Engineer: A histidine on one of the target's loops sits against CDR2 of our starting nanobody. The target is a YtkA-like domain-containing protein from Pseudomonadota.

Its sequence is: MPQGARAESASFALSFRLLPERIALAEHFALEYAICPKAGAILPAMVSVDAWMPEHRHGMNYKASVAALGGGRFRAQGLLFHMPGRWEFVFEAGGERLAHSVRIE

The nanobody starts as: DVQLVESGGGLVQAGGSLGLSCAASGTIRNVFLVGWYRQAPGKQREMVATSIIGRKIIYADSAKGRFTISRDNAKNTVYLQMNSLKPEDTAVYYCNYLLKRGSRDYEDYWGQGTQVTVSS

Analyst: That is target His28, with each chain numbered sequentially rather than by an antibody scheme. The binder's CDRs cover it and its surroundings, while the framework lies along target Asn61 to Ser65. Every structure and effect on binding here is computed, not measured.

Engineer: Each mutant builds on the best design so far, the template. Binder Thr50, in CDR2, rests against target His28 and hydrogen-bonds to it. Thr50Asp: keep or toss?

Analyst: Toss; predicted binding worsens greatly. No reliable bound structure emerges, so the new contacts are unknown. A carboxylate is costly to strip of water, and it probably fits poorly where a small, neutral hydroxyl meets the ring.

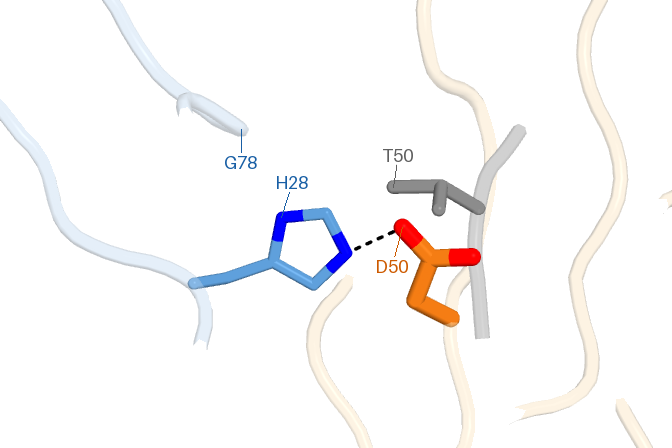
Thr50Asp is shown with target His28 and Gly78, the old side chain in gray, the new one in orange and target residues in blue. In every panel, a dashed line is a polar contact in that particular model; the text counts only contacts that most of the models share.

Engineer: Binder Leu33, in CDR1, only grazes target His28 and Leu80. Summarise the binding consequence of Leu33His.

Analyst: Sharply reduced binding is predicted, and the mutant cannot be placed with confidence. Despite its slight contact, leucine may supply a nonpolar support for the surrounding loops that a polar ring cannot.

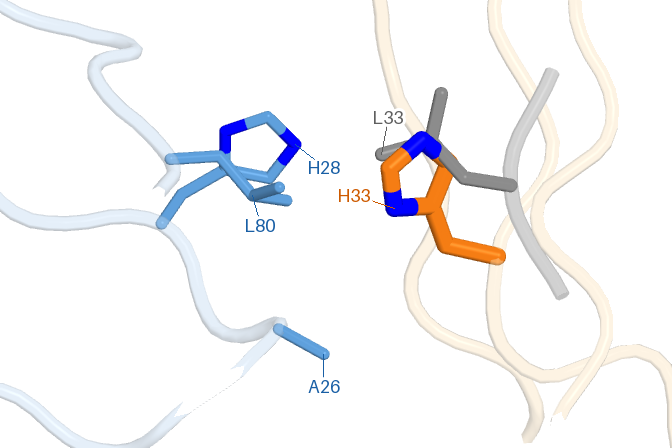
Leu33His is shown with target Ala26, His28 and Leu80.

Engineer: Binder Ile58, in CDR2, lies against target His28, Gln77 and Gly78. Is Ile58His an upgrade or a downgrade?

Analyst: A large predicted downgrade, with no trustworthy docking. The space between the target's histidine and its neighbouring strand probably suits a compact side chain better than a flat ring.

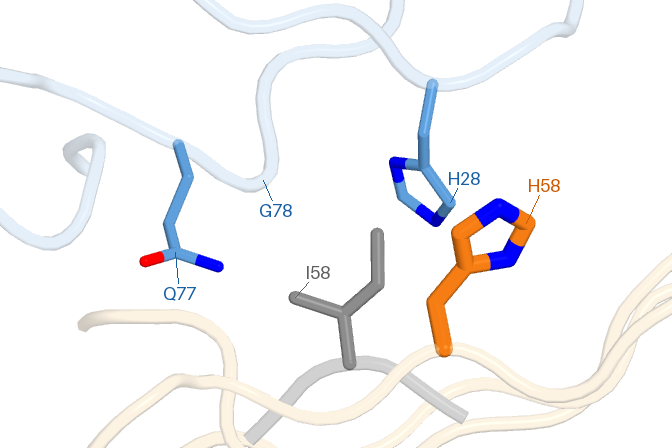
Ile58His appears beside target His28, Gln77 and Gly78.

Engineer: Back to binder Thr50 and its hydrogen bond with target His28. Would Thr50His be a stronger or a weaker candidate?

Analyst: Weaker, by the prediction, and its position on the target is uncertain. Histidine can form hydrogen bonds too, but its larger ring is unlikely to put a donor or acceptor where threonine does.

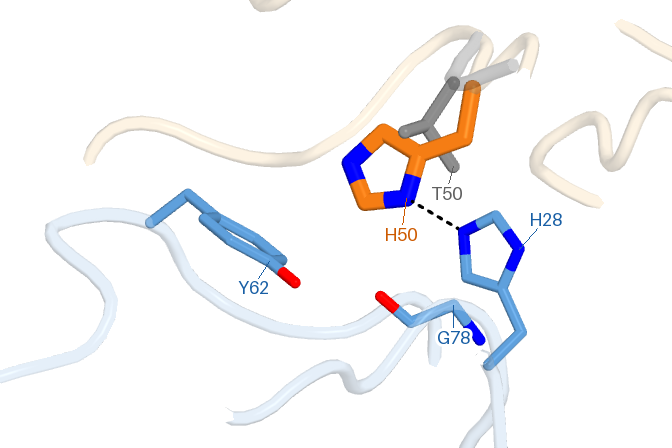
Thr50His appears with target His28, Tyr62 and Gly78.

Engineer: Binder Arg104, in CDR3, leans on target Leu25 and Pro84 and hydrogen-bonds to the backbone of Glu105. Good or bad for binding: Arg104Asp?

Analyst: Bad, as computed. The nanobody docks differently, with the aspartate near target Glu105. Repulsion between these acids is a likely cause, along with the loss of a long hydrogen-bond donor.

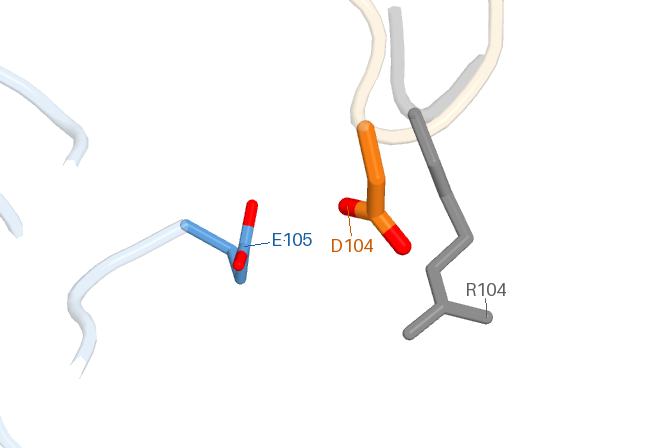
Arg104Asp is shown with target Glu105, the old binder laid onto the new pose.

Engineer: Ile58Leu just moves a branch in the binder side chain that meets target His28, Gln77 and Gly78. Is that favourable or unfavourable?

Analyst: Unfavourable for predicted binding. Leucine keeps only His28. Binder Arg104 gains packing with target Glu105, but binder Ile52 leaves target Leu80, and binder Asp61 loses its hydrogen bond to target Gln77. Since size and hydrophobicity hardly change, I suspect the position of the branch matters.

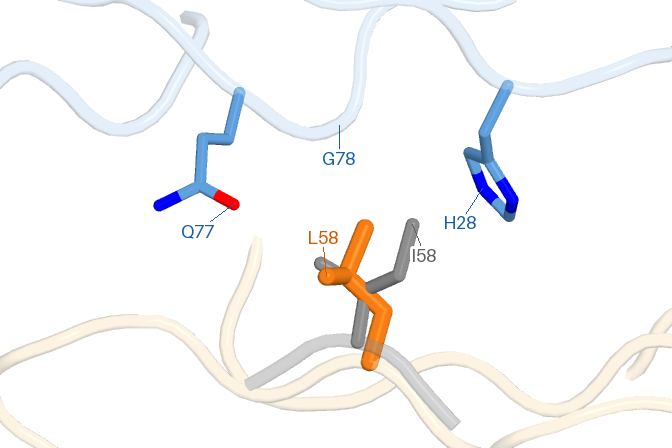
Ile58Leu is drawn with target His28, Gln77 and Gly78.

Engineer: Ile58Tyr offers the same target patch an aromatic ring in place of the binder's isoleucine. Keep or toss?

Analyst: Toss; modelled binding falls steeply, and there is no dependable complex to inspect. Glycine lets a partner come close to the target's backbone, and tyrosine is probably too bulky for that approach.

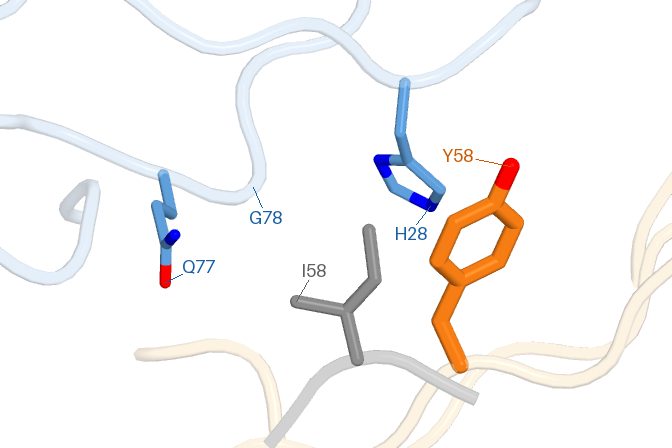
Ile58Tyr is shown beside target His28, Gln77 and Gly78.

Engineer: Binder Asp108, in CDR3, just brushes target His58 and Asn61. What is the binding consequence of Asp108Tyr?

Analyst: Enhanced binding is predicted, and this mutant becomes the template. The tyrosine settles against target His82. Binder Met47 also picks up target Tyr62, while binder Asp61 gives up its hydrogen bond to target Gln77. The likely benefit is that a nearly idle charge gives way to a ring able to reach and cover the histidine.

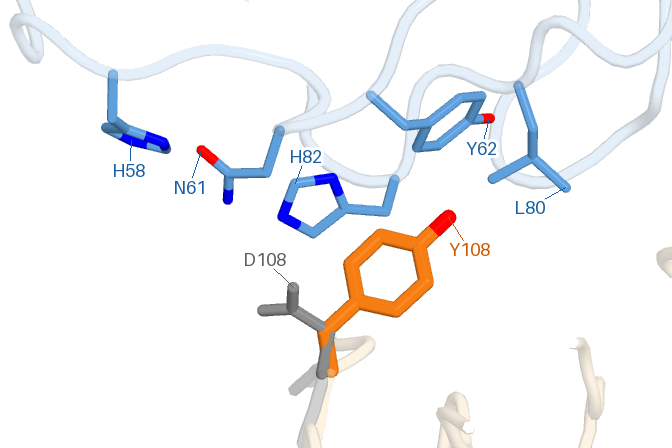
Asp108Tyr is shown with target His58, Asn61, Tyr62, Leu80 and His82.

Engineer: In this template, binder Tyr59 of CDR2 makes only glancing contact with target Gln77. Is Tyr59Gln an upgrade or a downgrade?

Analyst: A downgrade, as modelled. Its backbone hydrogen-bonds to Gln77, and binder Ile52 reaches target Glu27. However, packing is lost between binder Thr50 and target His28, and between binder Trp110 and target Tyr62. The ring at binder position 59 may help brace the binding face.

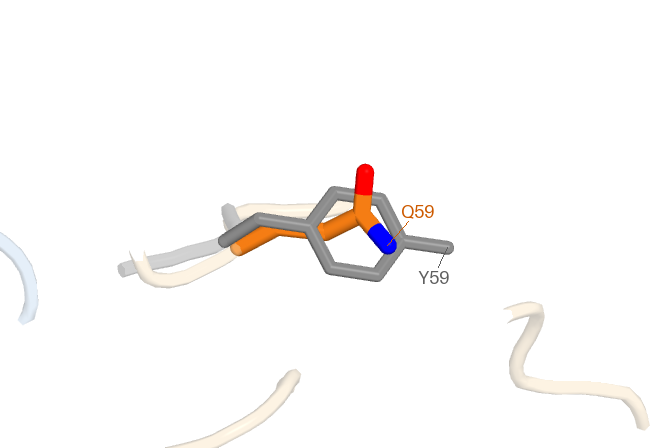
Tyr59Gln is shown with no target residue close enough to draw.

Engineer: Binder Tyr106, in CDR3, covers target Leu25 and Ala26. Would Tyr106Met be a stronger or a weaker candidate?

Analyst: Much weaker, the prediction suggests, with no convincing bound arrangement. Methionine is hydrophobic, but its flexible chain presumably cannot replace a broad, rigid ring over those nonpolar residues.

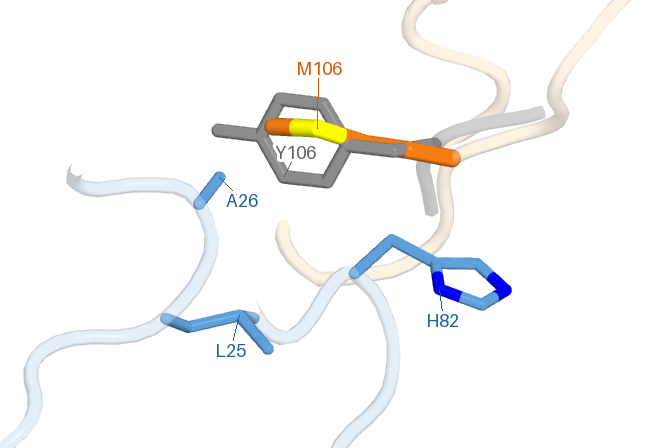
Tyr106Met appears with target Leu25, Ala26 and His82.

Engineer: Binder Leu33 still sits at the fringe of target His28 and Leu80. Good or bad: Leu33Arg?

Analyst: Very bad for predicted binding. Arginine does contact His28, and binder Ile52 gains target Glu27. Meanwhile binder Ile58 loses target Gly78, and binder Leu98 shifts from target His82 to Leu80. A long, charged group probably disturbs a spot that prefers a modest nonpolar one, which also fits the histidine result.

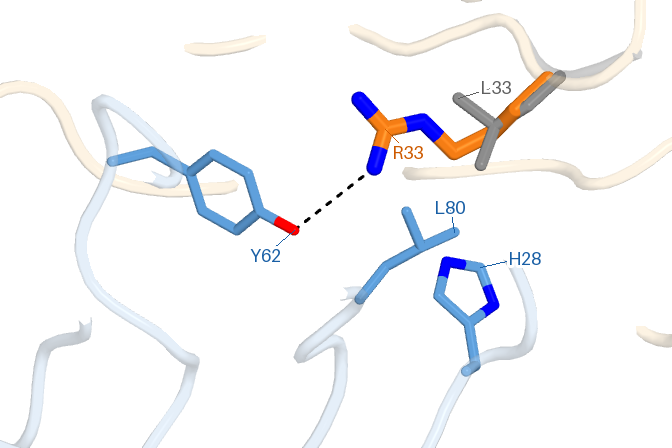
Leu33Arg is drawn with target His28, Tyr62 and Leu80.

Engineer: Binder Phe32, in CDR1, rests on target Ala26. State whether Phe32Lys is favourable or unfavourable.

Analyst: Favourable, as computed, so the template now carries Phe32Lys/Asp108Tyr. Lysine keeps the Ala26 contact and adds a salt bridge to target Glu27. Its hydrocarbon stem seems to stand in for the ring while its tip matches the acid.

Elsewhere, binder Arg45 hydrogen-bonds to the backbone of target Asn61, and binder Ile52 and Leu98 gain target Glu27 and Leu80, respectively. Binder Thr50 and Trp110 lose their packing against target His28 and Tyr62.

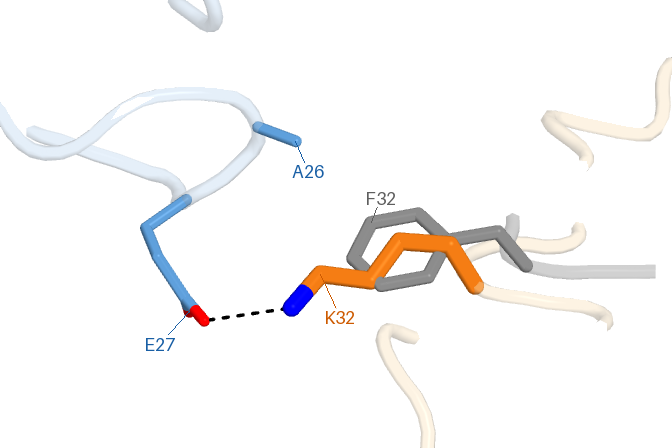
Phe32Lys is shown beside target Ala26 and Glu27.

Engineer: Binder Arg104 now lies along target Leu25 and Glu105, still hydrogen-bonded to the latter's backbone. Arg104Lys: keep or toss?

Analyst: Either. Predicted binding is about the same, and the template retains arginine. Lysine touches target Leu25 and Pro84 and preserves the backbone bond. Set beside the aspartate result, this suggests that either long, positive side chain will serve.

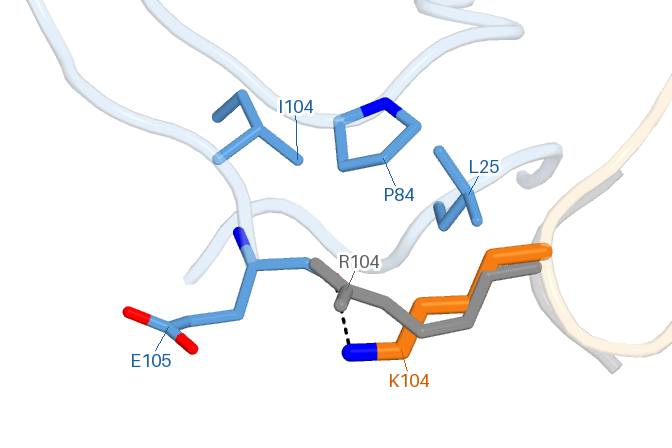
Arg104Lys appears with target Leu25, Pro84, Ile104 and Glu105.

Engineer: Binder Lys56, in CDR2, has no lasting contact with the target. Summarise the consequence of Lys56Pro.

Analyst: Essentially unaltered binding is expected, so lysine stays. Proline makes no consistent contact either, although the backbone of binder Tyr59 gains a hydrogen bond to target Gln77. The loop apparently tolerates both the stiffening and the lost charge.

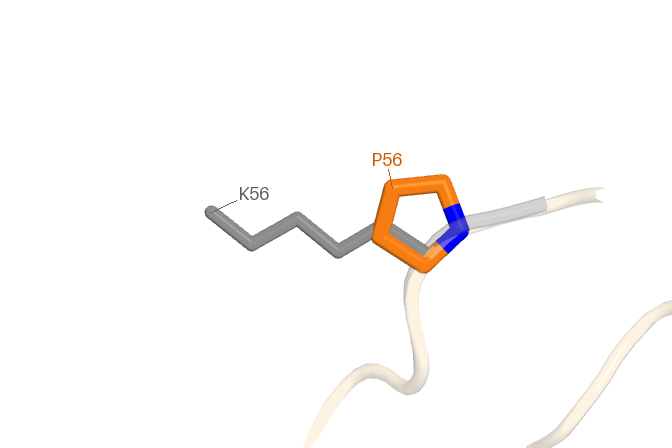
Lys56Pro appears with no target residue near enough to include.

Engineer: Binder Ile52, also in CDR2, sits against target Glu27 and His28. Is Ile52Trp an upgrade or a downgrade?

Analyst: A severe downgrade in the prediction. Tryptophan keeps both partners, and binder Leu33 even gains packing with His28, so the contacts do not explain it. Strain from fitting the large indole is one possibility.

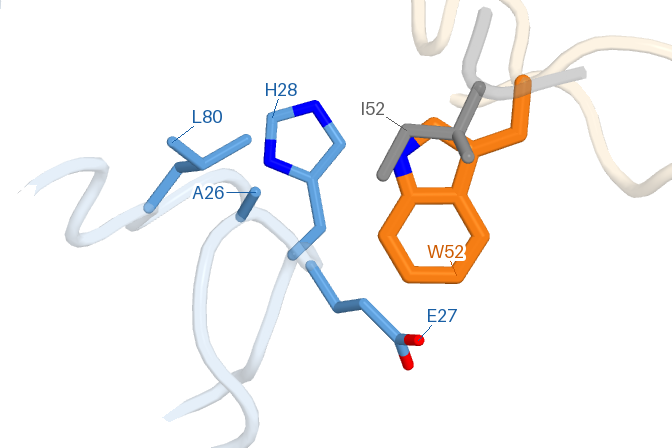
Ile52Trp is drawn with target Ala26, Glu27, His28 and Leu80.

Engineer: Binder Ile58 still spans target His28, Gln77 and Gly78. Would Ile58Thr be a stronger or a weaker candidate?

Analyst: Neither; it is predicted to be roughly equivalent, and isoleucine remains. Threonine touches only His28. Binder Arg45 gains target Tyr62 and binder Leu98 gains target Ala26, while binder Met47 loses Tyr62 and its backbone bond to target Lys63.

Leucine also gives up Gln77 and Gly78 but fares worse, albeit in an earlier template. Threonine and isoleucine both branch at the beta carbon, unlike leucine, histidine and tyrosine, so that shape may matter more than those contacts.

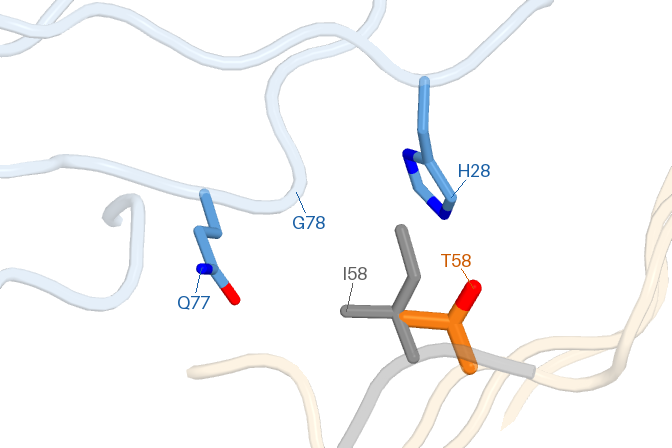
Ile58Thr is shown with target His28, Gln77 and Gly78.

Engineer: Return to binder Tyr106, lying over target Leu25 and Ala26. Good or bad: Tyr106Asp?

Analyst: Bad, by a wide computed margin. The nanobody sits differently, and the aspartate finds no stable partner. A short acid offers little to a nonpolar patch, and together with methionine it points to a need for the ring.

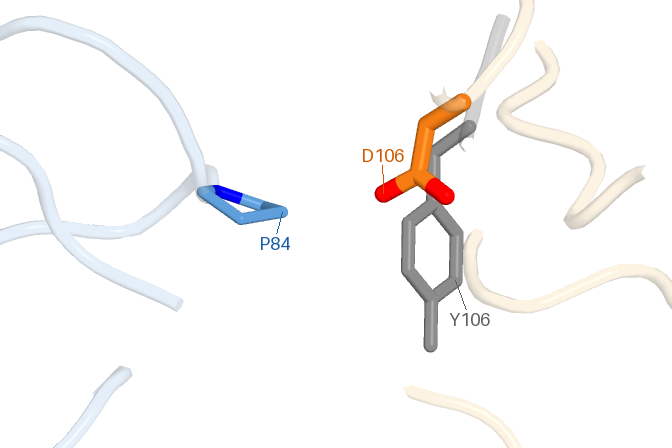
Tyr106Asp is shown with target Pro84, the old binder laid onto the new pose.

Engineer: Binder Leu98, in CDR3, nestles against target Leu80 and His82. Is Leu98Trp favourable or unfavourable?

Analyst: Strongly unfavourable, as modelled. Tryptophan keeps those partners and adds target Ala26 and Phe81, and binder Leu33 reaches Leu80. Yet binder Arg45 loses its hydrogen bond to the backbone of target Asn61. The bulk may wedge the surfaces out of alignment, so touching more need not mean fitting better.

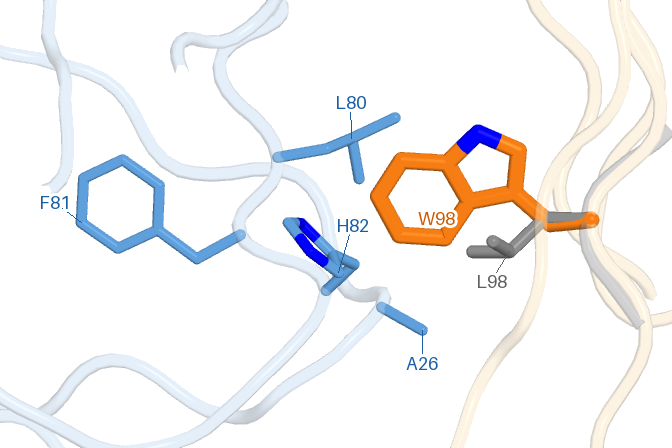
Leu98Trp appears with target Ala26, Leu80, Phe81 and His82.

Engineer: Binder Arg55, in CDR2, forms a salt bridge with target Glu27. Arg55Tyr: keep or toss?

Analyst: Toss; predicted binding is far worse, and no credible placement emerges. Neutral tyrosine cannot form that salt bridge, and binder Lys32 apparently does not make up for it.

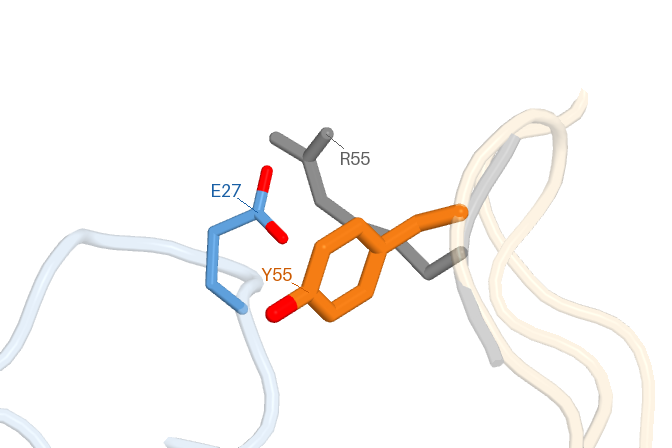
Arg55Tyr is shown with target Glu27, the mutant laid onto the earlier design's pose.

Engineer: Which design comes out best overall?

Analyst: Phe32Lys/Asp108Tyr. It is predicted to bind far better than the starting nanobody, with moderate confidence in the modelled interface.

Its sequence is: DVQLVESGGGLVQAGGSLGLSCAASGTIRNVKLVGWYRQAPGKQREMVATSIIGRKIIYADSAKGRFTISRDNAKNTVYLQMNSLKPEDTAVYYCNYLLKRGSRDYEYYWGQGTQVTVSS

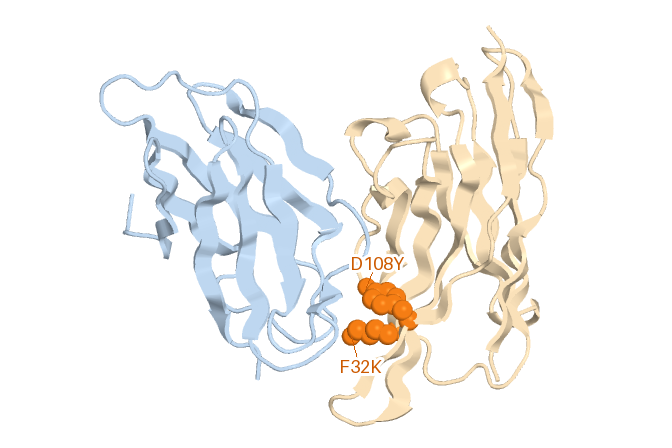
The whole final complex is shown with the target in pale blue, the binder in pale orange and the Phe32Lys/Asp108Tyr side chains as orange spheres.

Engineer: So what does this target want from a binder?

Analyst: The predictions favour positive charge around target Glu27, from binder Lys32 and Arg55, and arginine or lysine at binder position 104 to reach the backbone of target Glu105. They favour rings in CDR3, with binder Tyr106 over target Leu25 and Ala26, and binder Tyr108 against target His82.

Around target His28 and Leu80, they prefer modest, uncharged binder side chains: Thr50 for its hydrogen bond, nonpolar Leu33, Ile52 and Leu98, and a beta-branched residue at 58. Binder framework residues Tyr37, Arg45 and Met47 hold target Asn61 to Lys63, though no mutation tests them.

On the binder, the predictions argue against acids at 50, 104 or 106, histidine or arginine at 33, and rings at 50, 52, 58 or 98. They also argue against giving up Arg55 or Tyr106, or treating a lightly engaged residue such as Tyr59 as free to change.